Antibody Fv variants against a Bacillaceae receiver domain

This site asks an antibody to cover a chemically mixed surface. Lysines and glutamates lie among asparagines, hydrophobic side chains and loop backbone, and each polar group that gives up its water needs a replacement partner. The target is a cyclic-phosphate processing receiver domain-containing protein from Bacillaceae, possibly just one domain of it. All structures and binding outcomes here are computed predictions, with no affinity measurements behind them.

Target sequence: MEKISVFLDDIREAPDGYVLAETMDECLNLLKNFEIEHLSLDHDLLNNTRNGTMLVEIMVSEKLFANRITIHSANSVRLRECTIP

Starting Fv: VH: EVQLQESGPSLVKPSQTLSLTCSVTGDSVTNDYWSWIRKFPGNKLEYMGYISSSGSTDYHPSLKSRISITRDTSKNQYYLQLNSVTTEDTATYYCASRRSGVWGAGTTVTVSS VL: DIVLTQSPATLSVTPGDSVSLSCRASQSIGKNLHWYQQKSHESPRLLIKYARYRASGIPSRFSGSGSGTDFTLSINSVETEDFGMYFCQQNSQELNTFGGGTKLEIK

Co-folded model of the target and the binder:
Amino acid sequence: MEKISVFLDDIREAPDGYVLAETMDECLNLLKNFEIEHLSLDHDLLNNTRNGTMLVEIMVSEKLFANRITIHSANSVRLRECTIP
Amino acid sequence: EVQLQESGPSLVKPSQTLSLTCSVTGDSVTNDYWSWIRKFPGNKLEYMGYISSSGSTDYHPSLKSRISITRDTSKNQYYLQLNSVTTEDTATYYCASRRSGVWGAGTTVTVSS
Amino acid sequence: DIVLTQSPATLSVTPGDSVSLSCRASQSIGKNLHWYQQKSHESPRLLIKYARYRASGIPSRFSGSGSGTDFTLSINSVETEDFGMYFCQQNSQELNTFGGGTKLEIK
């Protein structure tokens, strides 16, 4: 149980077994301090903020990896999964 | 499994520079935030600073004028350098992986004439 | 600077007792609070991360709770191997700080 799973969402509650991050800064802090099993990112937060691209750029430059990365939607539309090696 | 091992002198004279090495196995020194932490007599812990995956550093404000944390990626090691030591720097020094939460066994350094 | 205040400084208990250790932060740190155990002549061992998640290999009698400024480590039915020092640590800022510790000792 050393790895955690993170759910980045400013509106919804995290699923059972996930740590909620409500902001990009909270998400980044978790990535800097824990090994991550699953990182689930809110589609709208990534696309509707100036910092969405910055989060991914920092993750790459600082090697802040998760075993699995997915994008989730606030509403009815299914999202594609992303995997980072 | 990540493992860390501190090495360096056990005795340093006042005004000299304390130099310690952390040898990392089971992970690359470029893949985490690598910390130096010390425990004083009386069991007080102090976070001294870190070197990140990209090589960026940050230091405790009280130490900024005399601390340096560096690394050698080819040896998979990172280092503590603490200048102008006094007897108040007597402590057990630990290296630690921030993201994995693993610590070295610690090395006790005494500053004495 | 974020100051972590641990209380009590010493807890004297009999094996089988249940105990709670307190850590209070000088300002809100959200859930960025971790608990370590350190026995004599050993390095610190991570017990609880992010206020409530047990680290690998930590028995279920250890649990953590709290957010913001008030945090608790609970040990349900203390065992003889549990005696030692307990530290809280925060990482809500780039530089971490530690609490002063609570000593858990046999009564």
């Amino acid at each position: 149980m050393e790895k955690i799973s993170v759910f980045l969402d400013d509106i919804r509650e995290a699923p059972d077994g996930y740590v909620l991050a409500e902001t990009m800064d909270e998400c980044l802090n978790l990535l800097k301090n824990f090994e991550i099993e699953h990182l689930s990112l809110d589609h709208d937060l990534l696309n509707n903020t100036r910092n969405g691209t910055m989060l991914v750029e920092i993750m790459v430059s600082e090697k802040l990896f998760a075993n699995r990365i997915t994008i989730h939607s606030a509403n009815s539309v299914r999202l594609r999964e992303c995997t980072i090696p | 499994e990540v493992q860390l091992q501190e090495s360096g002198p056990s005795l340093v004279k006042p005004s000299q520079t304390l130099s310690l090495t952390c040898s990392v196995t089971g992970d690359s020194v470029t893949n985490d935030y690598w910390s130096w932490i010390r425990k004083f007599p009386g069991n007080k812990l102090e976070y001294m600073g870190y070197i990140s995956s990209s090589g960026s550093t940050d230091y405790h404000p009280s130490l900024k004028s005399r601390i340096s944390i560096t690394r050698d990626t080819s040896k998979n090691q990172y280092y503590l350098q603490l200048n102008s030591v006094t007897t108040e720097d007597t402590a057990t020094y630990y290296c630690a992986s921030r993201r994995s939460g693993v610590w070295g066994a610690g090395t006790t350094v005494t500053v004495s004439s | 600077d974020i100051v972590l205040t641990q209380s009590p400084a010493t807890l004297s208990v009999t094996p089988g007792d249940s105990v709670s250790l307190s850590c209070r932060a000088s300002q809100s740190i959200g859930k960025n609070l971790h608990w370590y155990q350190q026995k004599s002549h050993e390095s610190p061992r991570l017990l609880i991360k992010y206020a409530r998640y047990r680290a690998s290999g930590i028995p279920s009698r250890f649990s953590g709770s709290g957010s913001g400024t008030d945090f608790t480590l609970s040990i349900n039915s203390v065992e003889t191997e549990d005696f030692g020092m307990y530290f809280c640590q925060q990482n809500s800022q780039e530089l971490n700080t530690f609490g002063g510790g609570t000593k858990l000792e046999i009564k």

H: and L: mark the binder's heavy and light chains, numbered sequentially along each chain, and residues without a prefix belong to the target. Each variant is built on and compared with the current lead, initially the starting Fv.

Variant 1. H:Arg99Asn shortens a CDR-H3 residue that hydrogen-bonds to the backbone of Leu31, Phe34 and Phe65, pairs backbone to backbone with Glu35, and packs along Lys32 to Glu35 and Leu64. The variant ranks far lower and is dropped. No reliable pose emerges. Asparagine probably lacks the reach and the array of donors to join backbone groups from two separate stretches of the target.

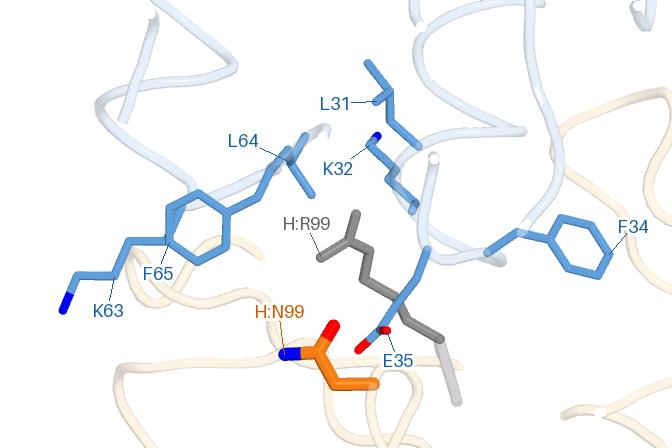
H:Arg99Asn near Leu31, Phe34, Glu35 and Phe65, with the old side chain gray, the new one orange and target residues blue. Each close-up shows one of several predicted models, with close polar atoms joined by dashes; some don't hold up in repeat predictions, and the text doesn't count them.

Variant 2. In CDR-L1, L:Asn32Phe replaces a hydrogen-bond partner of helical Asn29 with an aromatic ring. The ranking is essentially unchanged, and the current lead stays. The ring lies against Glu26, Asn29 and Leu30, so added packing may roughly repay the lost bond.

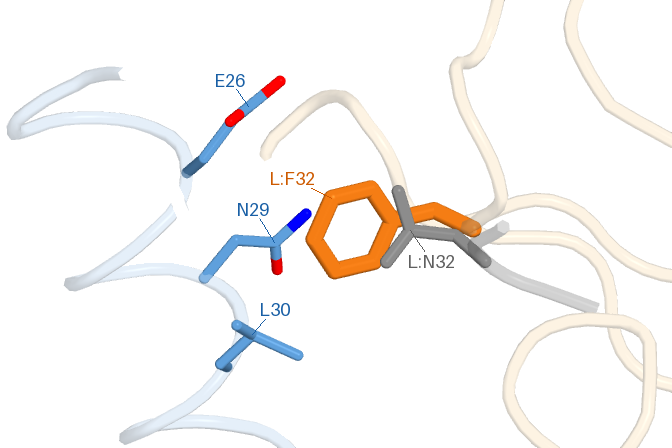
L:Asn32Phe beside Glu26, Asn29 and Leu30.

Variant 3. H:Tyr33Val removes a CDR-H1 ring resting on Lys32, while L:Ser56Ala removes the hydroxyl of a CDR-L2 residue touching Glu2. Together they are predicted to weaken binding, and neither is kept. The pose is uncertain. Reduced cover over the lysine's aliphatic stem is a plausible cost, but the two edits cannot be separated.

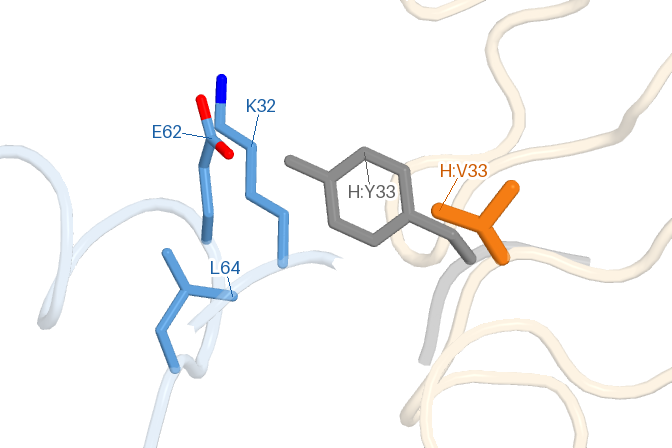
H:Tyr33Val with Lys32, Glu62 and Leu64.

Variant 4. H:Arg98Trp puts an indole where a CDR-H3 arginine packs against Asn33. The variant underperforms badly in silico and is discarded. It yields no dependable pose, though a broad, rigid ring may fit this polar part of the helix less readily than a flexible, charged chain.

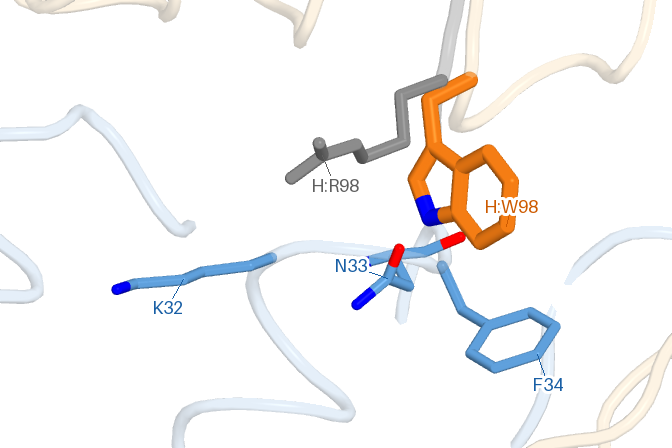
H:Arg98Trp near Lys32, Asn33 and Phe34, with the variant laid onto the earlier design's pose.

Variant 5. H:Ser53Gly strips the side chain from a CDR-H2 serine that touches Glu62 and hydrogen-bonds to its backbone. The result is about level by the score, so serine stays. Glycine makes no lasting contact, and the H:Arg99 backbone bond to Glu35 and the L:Asn32 bond to Asn29 also disappear. The contacts do not explain why these losses cost so little.

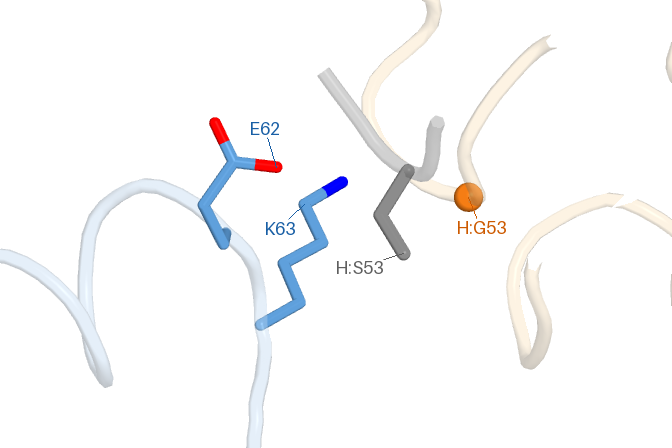
H:Ser53Gly next to Glu62 and Lys63.

Variant 6. L:Asn32Tyr replaces the CDR-L1 hydrogen bond to Asn29, and L:Asn91Thr alters a CDR-L3 residue that bonds to Asn33, packs on it, and reaches Asn29 through its own backbone. Predicted binding hardly moves, and the pair is not adopted. L:Tyr32 rests on Asn29 and Leu30, while L:Thr91 keeps the backbone bond and packing but loses the bond to Asn33. H:Arg98 now bonds to Asn33 and H:Asn31 to Lys63, so gains and losses may cancel.

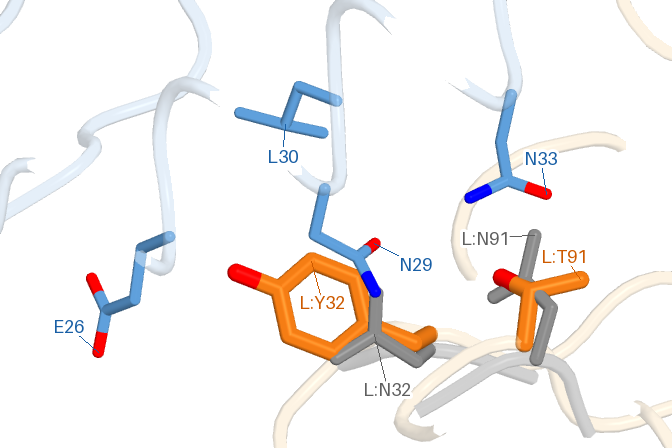
L:Asn91Thr and L:Asn32Tyr with Glu26, Asn29, Leu30 and Asn33.

Variant 7. L:Tyr50His shrinks a CDR-L2 ring that packs on Val19, in a strand, and Leu30, in the helix. This variant is superior by the score and becomes the current lead. Histidine retains both contacts and also touches and hydrogen-bonds to Glu26. A compact polar ring seems to suit a hydrophobic patch with an acidic edge. Elsewhere, the L:Ser56 backbone gains a bond to Glu2, while H:Thr30 loses its bond to Lys63.

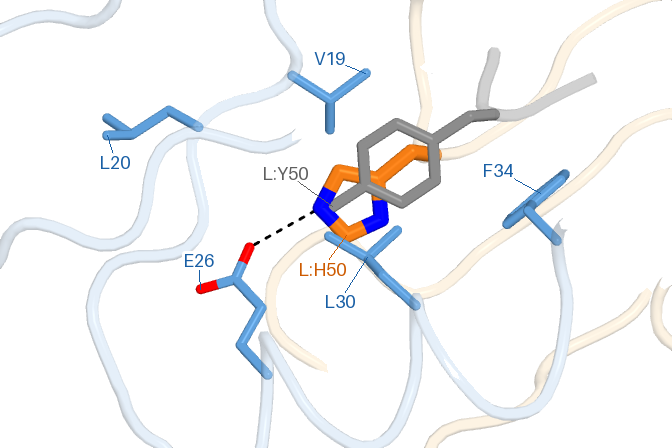
L:Tyr50His among Val19, Glu26, Leu30 and Phe34.

Variant 8. L:Asn91Thr is now made alone, where the asparagine packs on and hydrogen-bonds to Asn33. The edit is predicted to improve binding and is carried forward. Threonine keeps the packing and gives up that bond, while its backbone bonds to Asn29. The H:Thr30 bond to Lys63 returns, and H:Ser53 engages Glu62 more fully. A short, branched side chain may seat the loop better, although the level result of variant 6 suggests that the benefit depends on the surrounding residues.

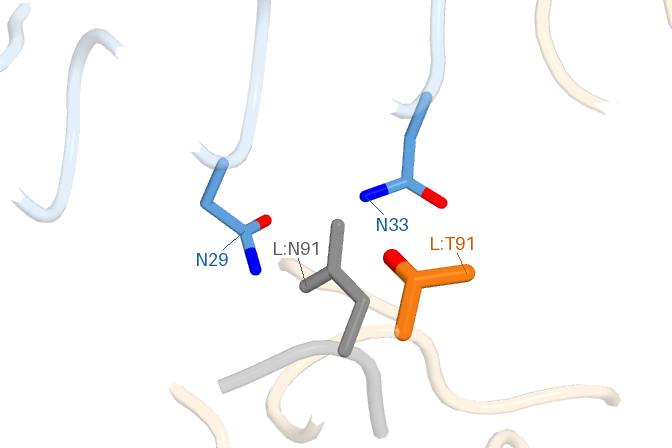
L:Asn91Thr facing Asn29 and Asn33.

Variant 9. H:Ser53Arg introduces a long cation where serine packs on Glu62 and hydrogen-bonds with it through both side chain and backbone. The variant ranks lower and is set aside. Arginine forms no salt bridge with Glu62, reaching instead to Lys63 and its backbone. H:Ser52 loses its bond to Glu62, H:Tyr33 leaves Lys32, and H:Asp27 and H:Asp32 approach the like charge of Glu35. Since glycine was tolerated, added bulk or charge is a likelier cause than the missing hydroxyl.

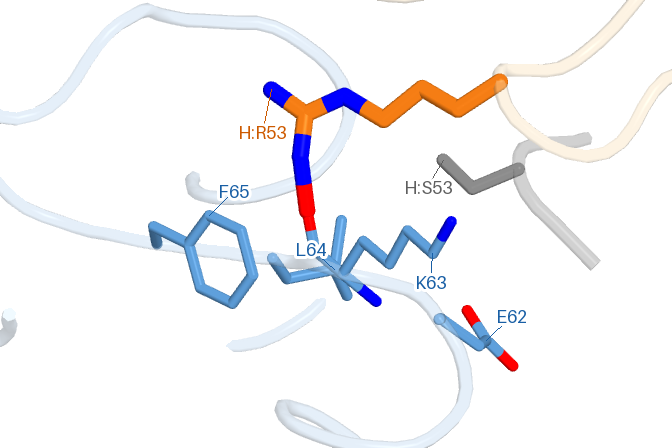
H:Ser53Arg with Glu62, Lys63, Leu64 and Phe65.

Variant 10. H:Arg98Gln neutralizes the arginine lying against Asn33, and L:His34Tyr enlarges a CDR-L1 ring packed on Phe34. The pair is far inferior by the score and is rejected. Glutamine only grazes Lys32 and Asn33, and tyrosine bonds to and packs on Asn33 in place of the Phe34 contact. H:Arg99 loses its backbone pairing with Glu35 and some packing. That disturbance may explain the drop, but neither edit can be singled out.

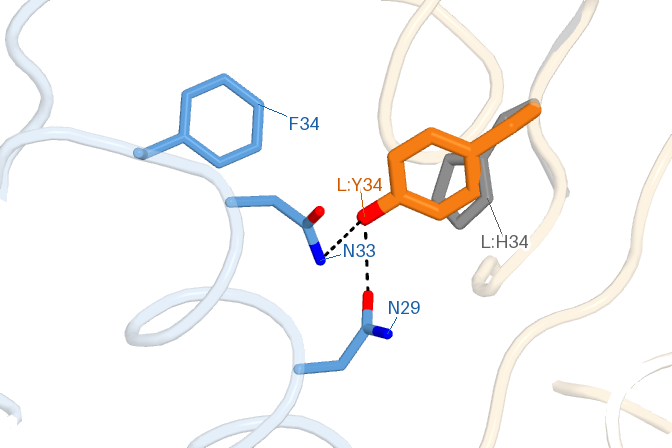
L:His34Tyr near Asn29, Asn33 and Phe34, with the old binder laid onto the new pose.

Variant 11. H:Gly101His adds a side chain at a CDR-H3 position with no steady target contact. It outperforms the current lead in silico and replaces it. Histidine hydrogen-bonds to the backbone of Asn33 and packs on Phe34. It appears to fill unused space where the helix gives way to a loop, offering a polar group to the backbone and a flat face to the ring.

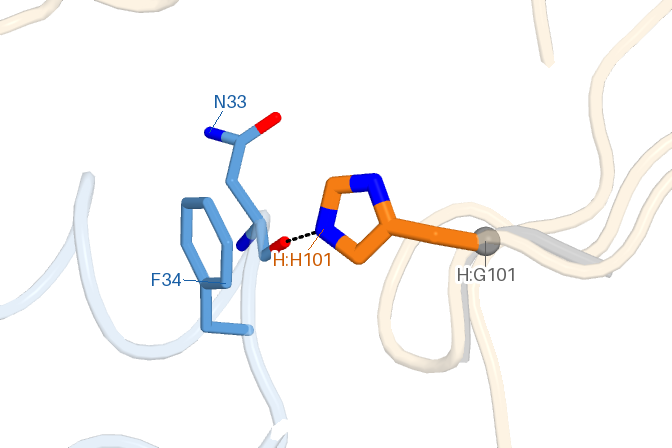
H:Gly101His beside Asn33 and Phe34.

Variant 12. H:Asp32Asn removes a charge from a CDR-H1 residue with no persistent contact, and H:His101Arg lengthens the residue touching Phe34 and the Asn33 backbone. The combination is predicted to strengthen binding, and both edits enter the current lead. Arginine preserves those contacts and adds a bond to the Asn33 side chain, while H:Asn32 just brushes Glu35. H:Ser100 gains a bond to Glu35 and L:Tyr53 to the Tyr18 backbone, though H:Asp27 now sits near Glu35. Extra hydrogen bonding and one less acid near that glutamate could both contribute.

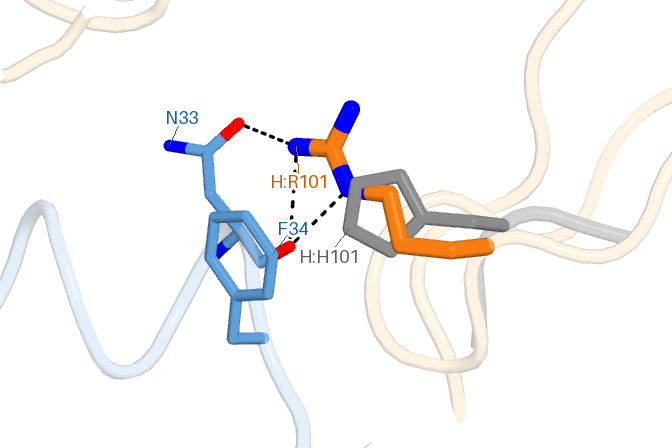
H:His101Arg with Asn33 and Phe34.

Variant 13. L:Thr91Gly deletes the side chain packed on Asn33 at a position whose backbone bonds to Asn29. The edit is predicted to impair binding, so threonine remains. The backbone bond survives, but the Asn33 packing goes, as do the contacts of L:His50 with Leu30 and L:Tyr53 with Tyr18. A small side chain here probably helps hold the light chain against the helix.

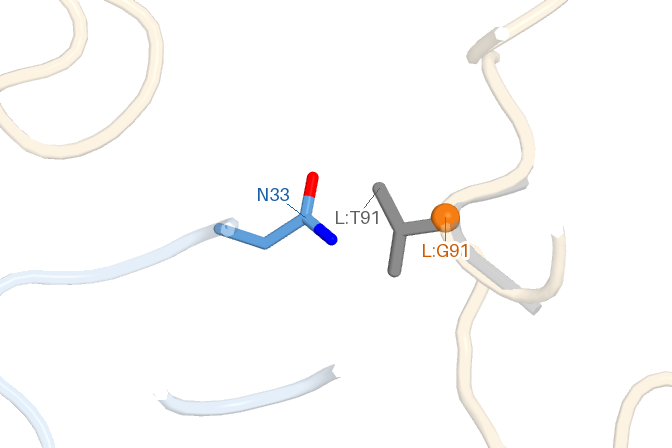
L:Thr91Gly opposite Asn33.

Variant 14. H:Arg99Tyr substitutes a phenol for the guanidinium bonded to the Leu31, Phe34 and Phe65 backbone. By the score the variant is far inferior, and it is not retained. Its placement is unreliable. Tyrosine is longer than asparagine, but one hydroxyl presumably cannot serve three backbone acceptors.

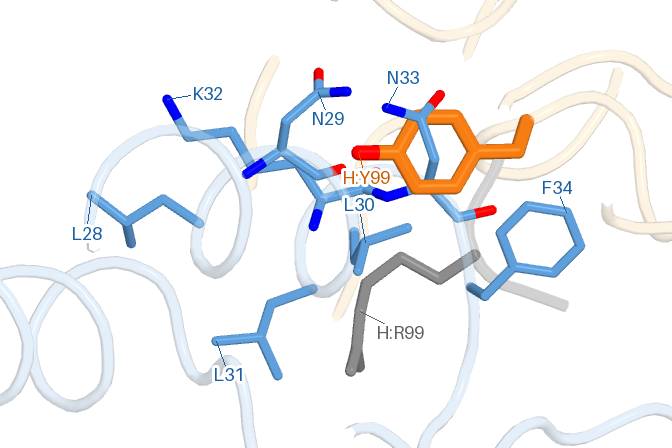
H:Arg99Tyr near Leu31, Lys32, Asn33 and Phe34, with the variant laid onto the earlier design's pose.

Variant 15. H:Ser52Tyr in CDR-H2 and H:Ser100Tyr in CDR-H3 enlarge serines that hydrogen-bond to Glu62 and Glu35, respectively. This pair ranks much lower, leaving the current lead intact. Both bonds vanish, with H:Tyr52 scarcely meeting Glu62 and H:Tyr100 only packing on Glu35. H:Asn31 also loses its bond to Lys63. The rings likely carry their hydroxyls beyond the carboxylates, though each edit's share is unknown.

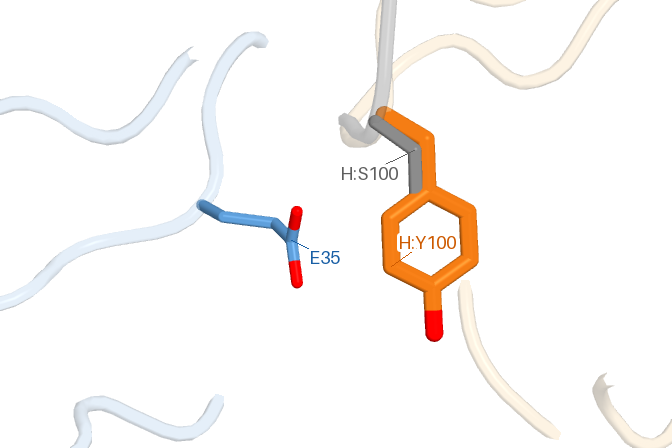
H:Ser100Tyr beside Glu35.

Variant 16. H:Arg99His places an imidazole at the position that ties Leu31, Phe34 and Phe65 together through their backbone. Predicted binding weakens sharply, and arginine is kept. No convincing pose is found. Histidine can donate hydrogen bonds, but it is short and usually neutral, which probably leaves these carbonyls poorly satisfied.

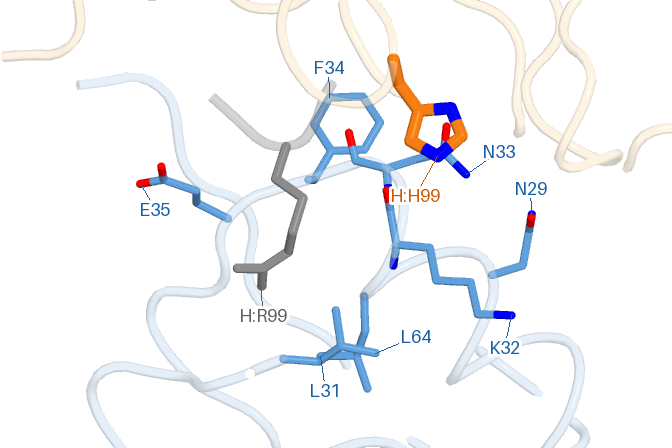
H:Arg99His near Leu31, Phe34, Glu35 and Leu64, with the variant laid onto the earlier design's pose.

Variant 17. H:Arg101Val puts a short hydrophobe in place of the arginine that packs on Phe34 and bonds to both backbone and side chain of Asn33. The variant underperforms by a wide margin in silico and is dropped. Valine makes only glancing contact with Asn33, and H:Arg98 loses a bond to the Lys32 backbone. Like glycine, valine lacks the reach and side-chain donor that histidine and arginine seem to use here.

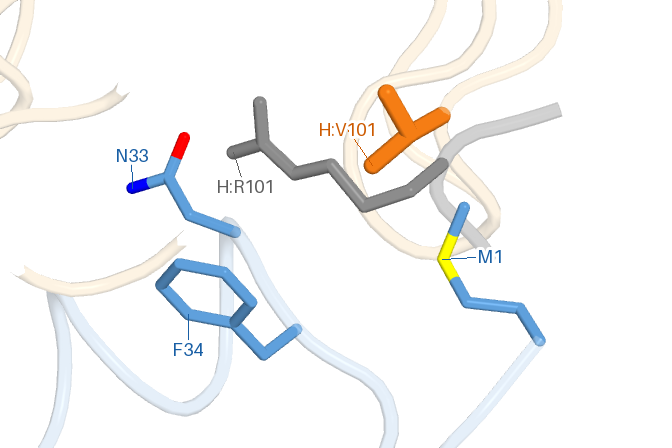
H:Arg101Val with Met1, Asn33 and Phe34.

Variant 18. H:Arg99Trp exchanges the arginine's three backbone bonds, and its packing on Lys32, Phe34, Glu35 and Leu64, for a large indole. The edit is predicted to impair binding severely and is not taken. The complex has no trustworthy pose. With asparagine, tyrosine and histidine faring similarly, the site appears to need arginine's combination of length, charge and multiple donors.

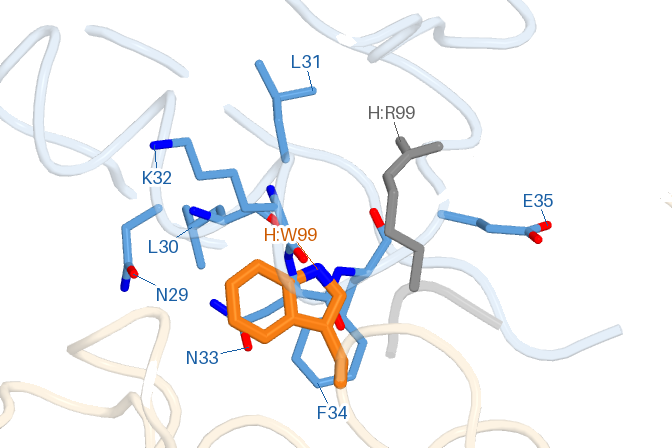
H:Arg99Trp near Leu31, Lys32, Phe34 and Glu35, with the variant laid onto the earlier design's pose.

The best design overall is variant 12, which carries H:Asp32Asn, H:Gly101Arg, L:Tyr50His and L:Asn91Thr. It ranks far higher than the starting Fv, and its interface is predicted with confidence.

Final Fv: VH: EVQLQESGPSLVKPSQTLSLTCSVTGDSVTNNYWSWIRKFPGNKLEYMGYISSSGSTDYHPSLKSRISITRDTSKNQYYLQLNSVTTEDTATYYCASRRSRVWGAGTTVTVSS VL: DIVLTQSPATLSVTPGDSVSLSCRASQSIGKNLHWYQQKSHESPRLLIKHARYRASGIPSRFSGSGSGTDFTLSINSVETEDFGMYFCQQTSQELNTFGGGTKLEIK

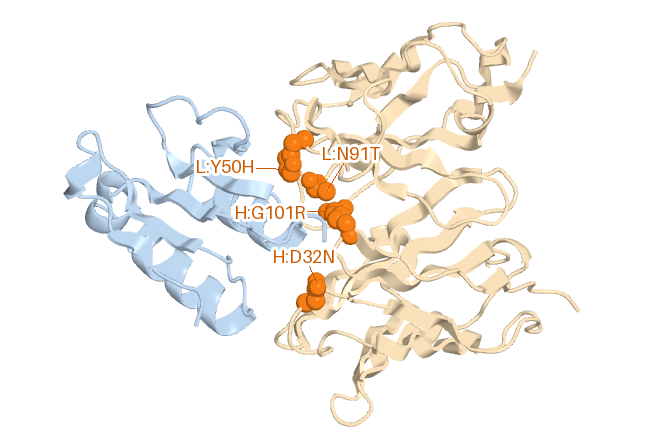
The whole final complex, with the target pale blue, the binder pale orange and side chains that differ from the start as orange spheres.

The predictions favor a binder that uses CDR-H3 to hydrogen-bond around the end of the helix at Leu31 to Asn33 and the loop beyond it. H:Arg99 is the clearest requirement, joining the backbone of Leu31, Phe34 and Phe65. Position H:101 suits a donor that reaches Asn33 and lies on Phe34, either histidine or the arginine adopted alongside H:Asn32. H:Arg98 is best left beside Asn33.

On the light chain, the models prefer histidine at L:50 and threonine at L:91. In the final complex L:His50 packs on Ile4, Val19, Leu30 and Phe34 without its earlier Glu26 bond, so fit may matter more than that bond. L:Lys49 and L:Glu94 form salt bridges with Glu2 and Lys32, though neither was varied, and L:32 tolerates aromatic rings without clear gain. Small hydroxyl side chains at H:52 to H:54 and H:100 meet Glu62 and Glu35.

The predictions argue against replacing H:Arg99, putting tryptophan at H:98 or valine at H:101, emptying L:91, and crowding the two glutamates with large side chains in place of those serines.